Designing a nanobody against a Rhodanobacter amidohydrolase

The target is an amidohydrolase, or possibly one domain of it, from an unclassified Rhodanobacter.

Target sequence: MFATREELQRRLIKLEANMPWLVKEYPDKAHFYPEFSSYADEITGKASPEDVEWATSELSRILIKFGVVDDFAP

Starting nanobody: QVQLVESGGGLVQAGGSLRLSCAASGATVSDYVWTWFRQAPGKEREFVAAVISKKGLTTYLPSVKGRFTISRDNAKNTVYLQMSSLKPEDTAVYYCGGAERPSYPGRNREIYWGQGTQVTVSS

This is the structural model for those sequences.
């Protein structure tokens, strides 16, 4: 069962709010990315085919915003 | 027991290409978060690329973006790093790392590492 875009947006807002703690707690990317993946999978794993690209783009935006080195290209 | 074995390294001229493989046993590729790191002599281990989500969100070190592609093949239980437009500064031992996907944020997850494969790029 797919989550609505509104529900996915709420999850993205919650993740974004938690990002300062995640970045500070896991400064090593080998540990950061597994922890981040738990939030990412709860979002993209529940996204409809229509919402997956949008959700992925939002996750990338969040990583860029908090200075986690990331690719920006679509 | 999870074991990771890298292969595909070697000597290549600048501008050349290599594909590194990371064969996993004791782990299902889709259940793990996969990373590639590299370490040049005298330097700390440097992040190169990761497949973060089950849906395939990837991220790269800026200096390799556009030249390297991380991918996975669930049928072969293998993770790849396709490297192109190689430069002498890419010379390093390349390691794949894997951590099991958590059900929720947790503590000190175990990271499994391979033994590494040497990549040498001559000018």
């Amino acid at each position: 069962m797919f989550a609505t875009r509104e529900e996915l947006q709420r999850r993205l807002i919650k993740l974004e709010a938690n990002m300062p703690w995640l970045v500070k707690e896991y400064p090593d990317k080998a540990h950061f990315y597994p922890e981040f993946s738990s939030y990412a999978d709860e979002i993209t794993g529940k996204a409809s085919p229509e919402d997956v690209e949008w959700a992925t783009s939002e996750l990338s935006r969040i990583l860029i915003k908090f200075g986690v080195v990331d690719d920006f290209a679509p | 027991q999870v074991q990771l074995v890298e292969s595909g390294g070697g000597l290549v001229q600048a501008g050349g290409s290599l594909r590194l493989s990371c064969a996993a046993s004791g782990a299902t590729v889709s259940d793990y978060v996969w990373t590639w790191f590299r370490q040049a002599p005298g330097k700390e281990r440097e992040f190169v690329a990761a497949v973060i989500s089950k849906k395939g969100l990837t991220t790269y070190l800026p200096s390799v973006k556009g030249r390297f592609t991380i991918s996975r093949d669930n049928a072969k239980n293998t993770v790849y790093l396709q490297m192109s437009s190689l430069k002498p500064e890419d010379t390093a031992v390349y390691y794949c790392g894997g951590a099991e996907r958590p059900s929720y944020p947790g503590r000190n997850r175990e990271i499994y590492w391979g033994q590494g494969t040497q990549v040498t790029v001559s000018s």

Numbering runs sequentially along each chain, not by an antibody scheme. The site is mostly helical, spanning target K29 to T44 and T56 to L63, with adjoining loop residues. All structures and binding effects here are predictions, not measurements. Each trial mutates the incumbent, the best binder so far.

Trial 1 is S53Y/K55P in CDR2, where S53 grazes target A40, D41 and T44, and K55 rests on T44. The variant is predicted to bind worse. P55 adds target T56 and L59, but Y53 finds no steady partner. Binder K54 loses its backbone hydrogen bond to target D41, perhaps because the loop is distorted.

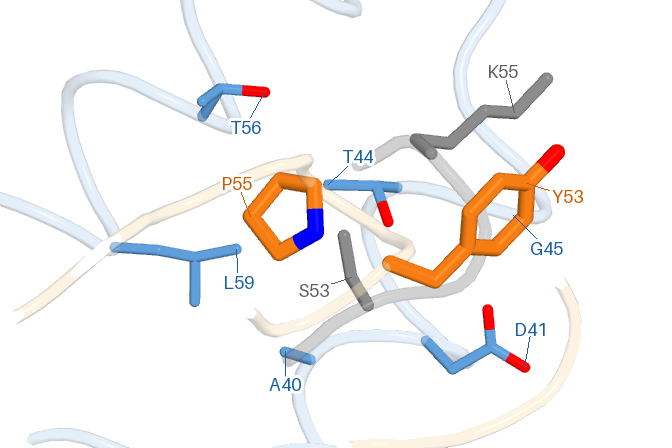
S53Y/K55P near target D41, T44 and T56, with old side chains gray, new ones orange and target residues blue. The close-ups each come from a single predicted structure, whose polar contacts are dashed; the text goes by what most predictions agree on, which may be fewer bonds.

Trial 2 is K54V/P102K. K54 holds target D41 by packing and a backbone hydrogen bond, and P102 in CDR3 lies against target S38. The modelled interface is plausibly more stable, and this becomes the incumbent. V54 keeps both interactions, while K102's backbone and binder R109 hydrogen-bond to target S38, which may anchor CDR3 better.

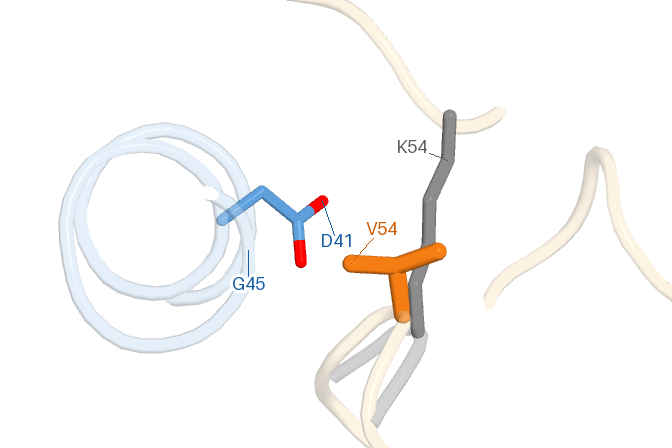
K54V beside target D41 and G45.

Trial 3 is S53R/T59F. S53 is at the interface's margin, while T59 in CDR2 hydrogen-bonds to target Y33 and touches V69. Predicted affinity falls sharply. R53 forms a salt bridge with target D41 and F59 reaches L63, but the hydrogen bonds from binder 54 and 59 disappear, a loss that may outweigh the gains.

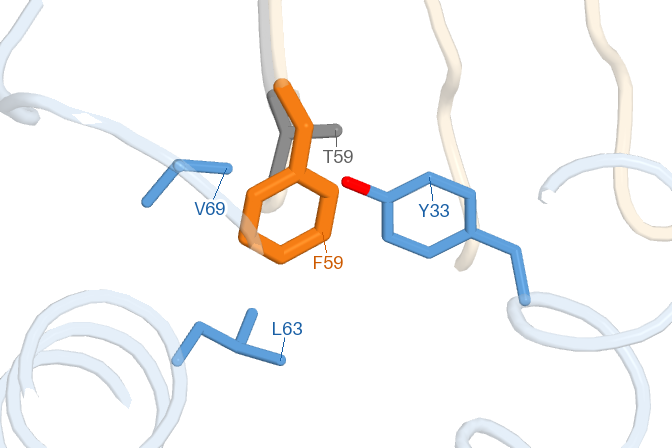
T59F among target Y33, L63 and V69.

Trial 4 is I52V/I111T. I52 in CDR2 contacts target Y33 and F36, and I111 in CDR3 contacts H31. The computed effect on binding is a reduction. V52 keeps only target Y33, T111 has no steady contact, and CDR3 loses contacts at target S38 and Y39. The shorter side chains probably leave gaps.

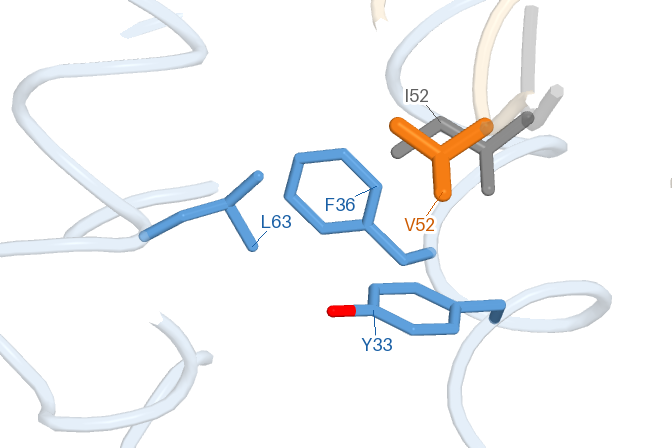
I52V with target Y33, F36 and L63.

Trial 5 is K55L/R101F. K55 lies on target T44 and G45, and R101 in CDR3 pairs with target D41. Binding is expected to increase, making this the incumbent. The pose shifts: L55 meets target T56 and L59, while F101 covers S37 and D41 and hydrogen-bonds to S38 through its backbone. Binder K102 takes over the salt bridge, and V54 trades its hydrogen bond for packing on target S37 and A40. The likely gain is more buried nonpolar surface with D41 still paired.

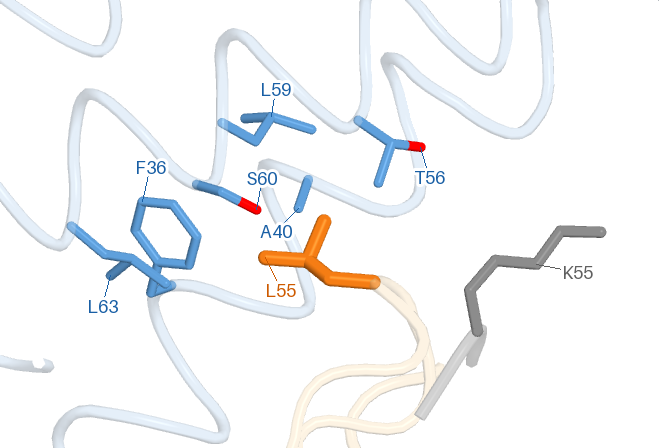
K55L near target F36, T56 and L59, with the old binder laid onto the new pose.

Trial 6 is V33K/R107M. V33 in CDR1 sits against target Y33 and P34, while R107 in CDR3 only brushes E35. The variant is predicted to bind far worse. No reliable binding arrangement emerges, possibly because a long, charged lysine suits those target rings poorly.

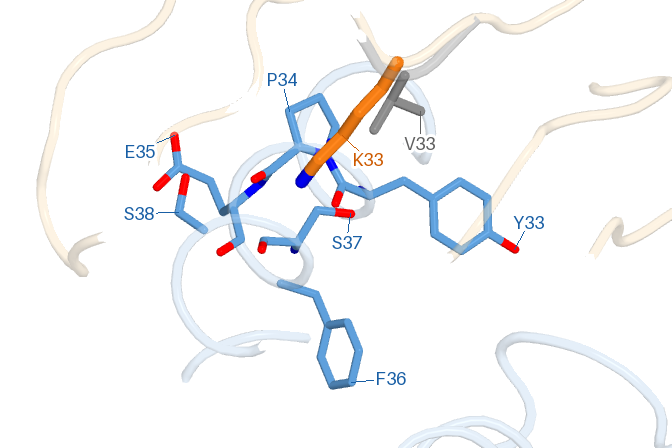
V33K near target Y33, P34 and S37.

Trial 7 is I52R/F101D, replacing the residues against target Y33 and against S37 and D41, respectively. The modelled interface is plausibly far less stable. Its geometry is uncertain, but both mutations put charge into packed positions, and D101 could repel target D41.

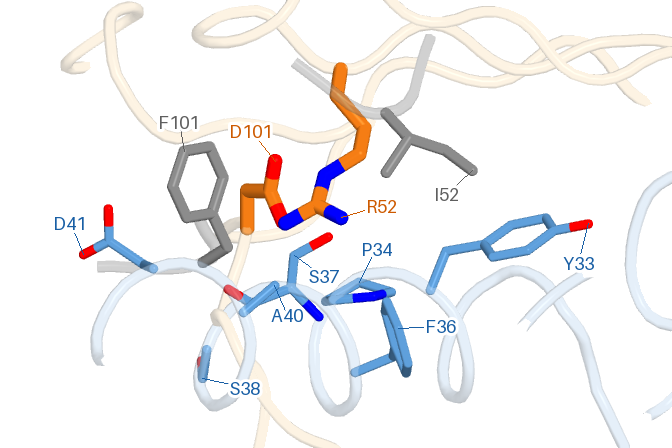
I52R/F101D with target Y33, S37 and D41.

Trial 8 is F101L/P105D. F101 covers target S37 and D41, and P105 in CDR3 touches S38 and Y39. Predicted affinity drops steeply, and the binder cannot be placed with confidence. Leucine may not replace the flat ring, or aspartate may be unwelcome near an acidic helix.

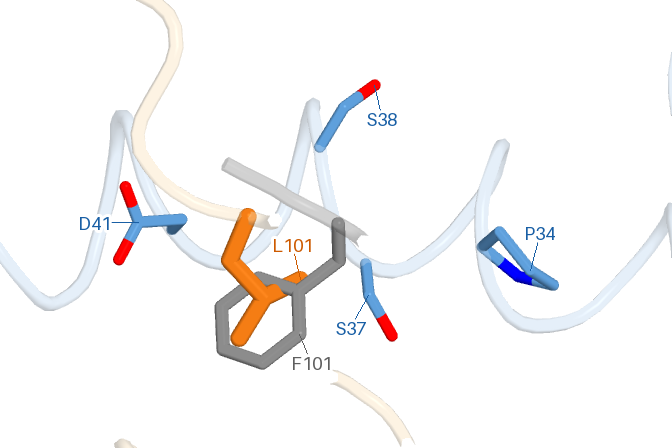
F101L beside target S37, S38 and D41.

Trial 9 is V33L/I111N. V33 contacts target Y33 and P34, and I111 contacts A30 and H31. The computed effect is a large reduction in binding, with no dependable pose. Leucine might crowd a space sized for valine, while asparagine gives up a nonpolar contact.

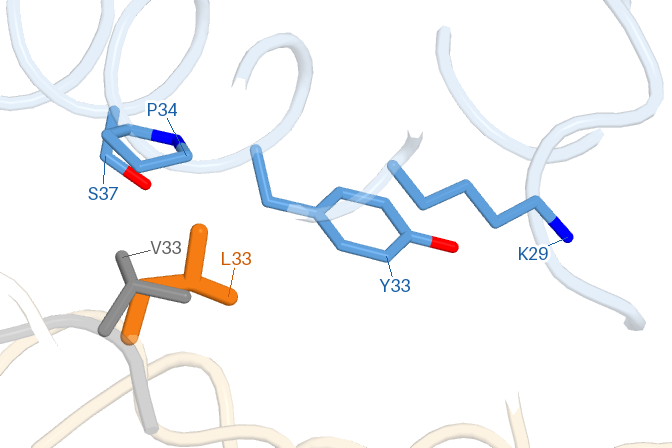
V33L near target Y33 and P34.

Trial 10 is I52L/E110K. I52 touches target Y33, and E110 in CDR3 has no steady partner. Binding is expected to increase, and this becomes the incumbent. L52 stays on target Y33, K110 remains free, and binder T59 gains a hydrogen bond to the backbone of target D70. The contacts explain little, though the charge reversal could suit this acidic target.

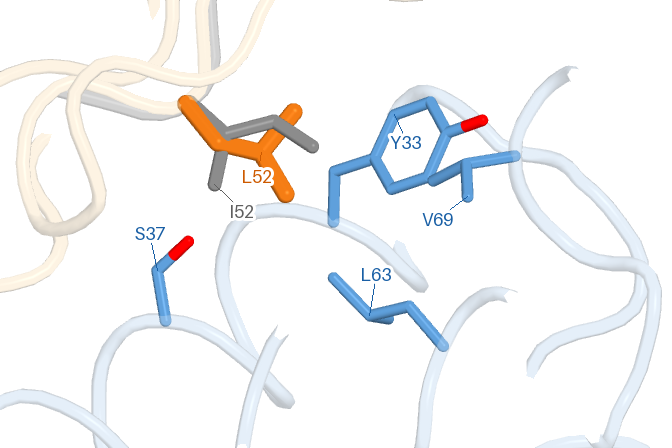
I52L among target Y33, L63 and V69.

Trial 11 is R109F/I111T in CDR3. R109 lies on target P34 and forms a salt bridge with E35, while I111 meets A30 and H31. The variant is predicted to bind much worse, and its placement is unresolved. Phenylalanine cannot pair with a carboxylate, and threonine probably weakens the neighbouring packing.

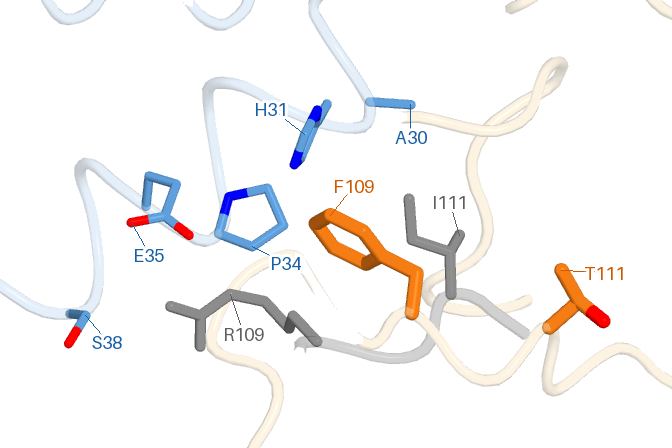
R109F/I111T with target A30, H31, P34 and E35.

Trial 12 is A50G/I111L. A50 in CDR2 touches target Y33, and I111 touches A30 and H31. The modelled interface is plausibly less stable. L111 keeps its partners and binder S103 gains a backbone hydrogen bond to target S38, but G50 loses contact, suggesting that even a methyl group against target Y33 matters.

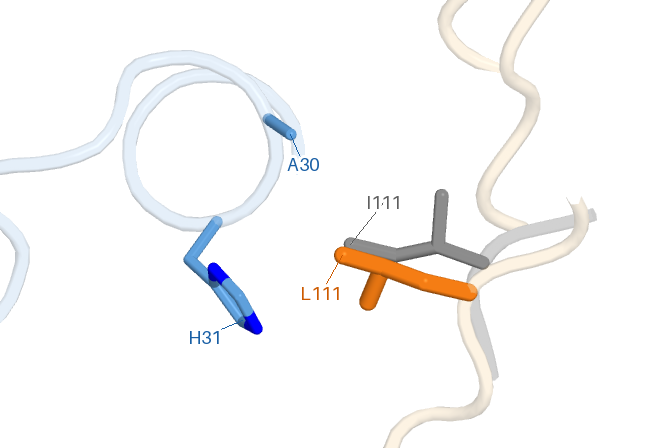
I111L against target A30 and H31.

Trial 13 is A99M/F101M in CDR3, where A99 rests on target P34 and F101 on S37 and D41. Predicted affinity falls a long way, and no convincing complex forms. Methionine may be too large at 99, too flexible at 101, or both.

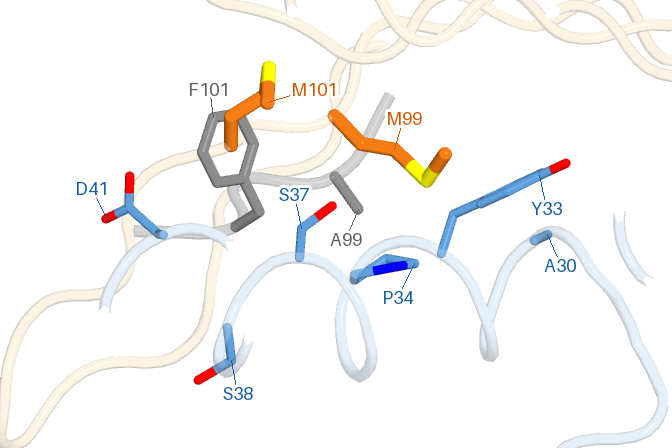
A99M/F101M near target P34, S37 and D41.

Trial 14 is K102N/R109T, replacing the salt-bridge partners of target D41 and E35. The computed effect on binding is a severe reduction. The model offers no trustworthy pose, plausibly because short neutral side chains cannot supply either charge pair.

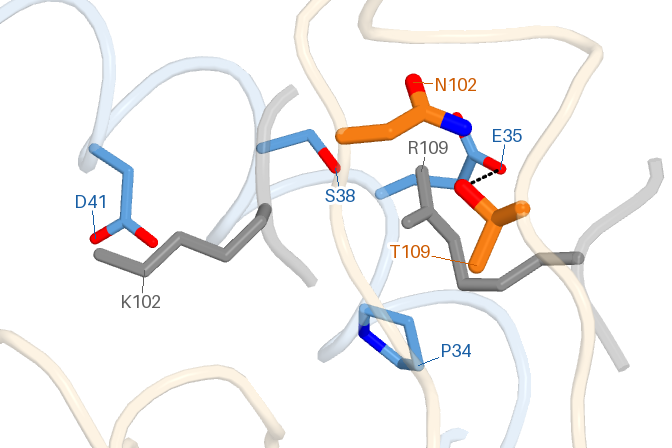
K102N/R109T with target E35, S38 and D41.

Trial 15 is T59K/R109S. T59 packs against target Y33 and V69 and hydrogen-bonds to D70, while R109 pairs with E35. Binding is expected to decrease greatly, and the binder's position is uncertain. Lysine may not fit threonine's niche, and serine forfeits the salt bridge.

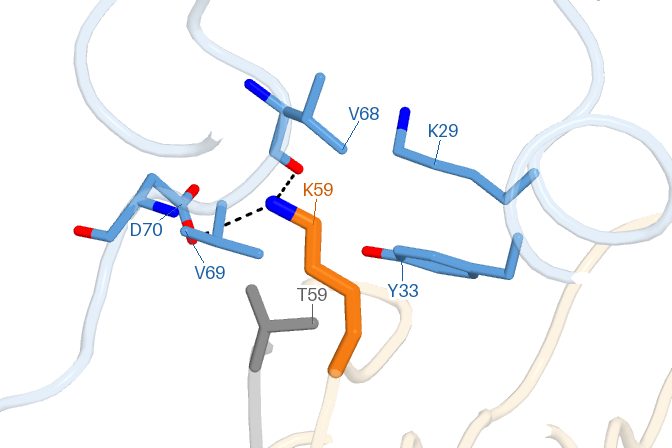
T59K near target Y33, V69 and D70.

Trial 16 is L52N/I111A. L52 contacts target Y33, and I111 contacts A30 and H31. The variant is predicted to bind far worse, without a settled pose. Both mutations remove nonpolar surface, which is the likely cost.

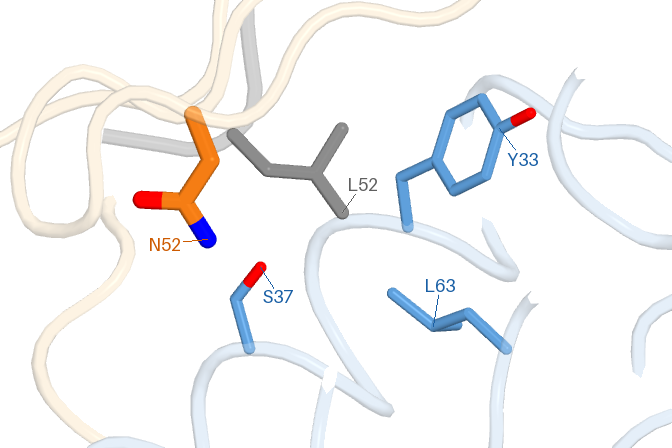
L52N with target Y33, S37 and L63.

Trial 17 is L55N/I111V. L55 lies on target T56 and L59, and I111 on A30 and H31. The modelled interface is plausibly much less stable. V111 keeps its contacts and N55 hydrogen-bonds to target T56, but packing on L59 is lost, as is binder T59's bond to the target D70 backbone. A polar group seems a poor trade for leucine here.

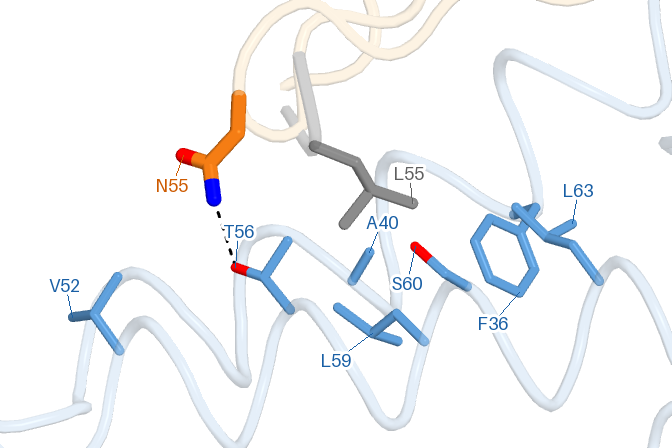
L55N beside target T56 and L59.

Trial 18 is V54S/F101R. Both old residues pack against target S37 and D41, and V54 also reaches A40. Predicted affinity drops sharply. S54 hydrogen-bonds to target D41 and R101 forms a salt bridge with it, but both leave S37, and binder L55 leaves target L59. With binder K102 already available to D41, extra polar partners probably cannot repay the lost packing.

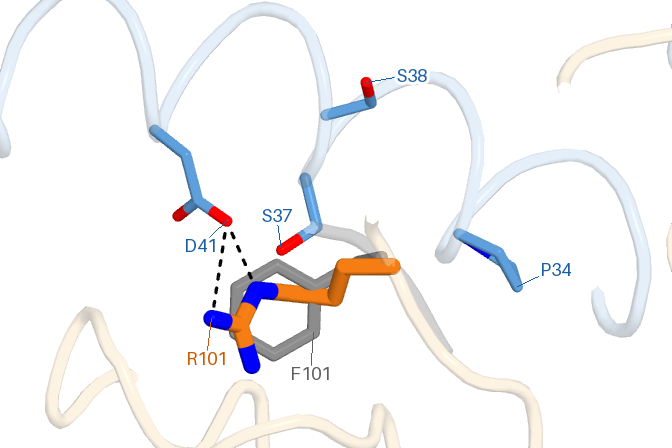
F101R with target S37, S38 and D41.

The best design is the trial 10 incumbent, carrying I52L/K54V/K55L/R101F/P102K/E110K. It is predicted to bind far better than the start, with a confidently modelled interface.

Final sequence: QVQLVESGGGLVQAGGSLRLSCAASGATVSDYVWTWFRQAPGKEREFVAAVLSVLGLTTYLPSVKGRFTISRDNAKNTVYLQMSSLKPEDTAVYYCGGAEFKSYPGRNRKIYWGQGTQVTVSS

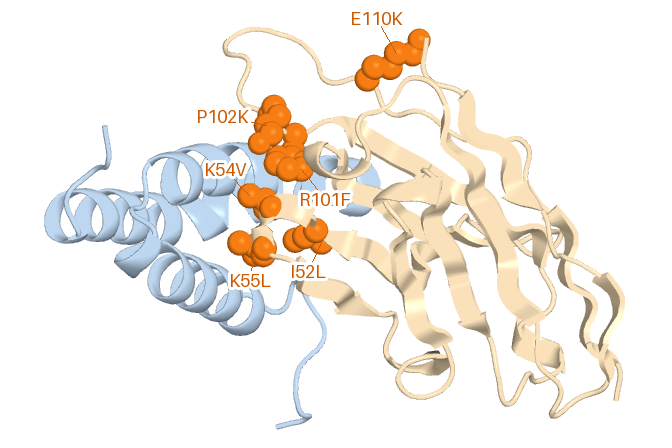
The final complex, target pale blue and binder pale orange, with side chains that differ from the start as orange spheres.

The predictions favor close nonpolar packing along the target's helices, although mutations come in pairs, so each position's role is an inference. Target Y33 and P34 are central, and suit small V33, A50 and A99 on the binder, with leucine at 52 and framework F47 alongside. Binder V54 and aromatic F101 cover target S37 and D41, L55 meets target T56 and L59, and I111 joins framework F37 and W113 around target A30.

The favored polar contacts are specific: binder K102 with target D41, binder R109 with target E35, and binder T59 with target D70. Framework R45 also pairs with target D28, but is untested. The predictions argue against trading packing at binder 52, 54, 55, 101 or 111 for polar groups, enlarging 33, 53, 59 or 99, shrinking 50, or removing the positive charges at 102 and 109.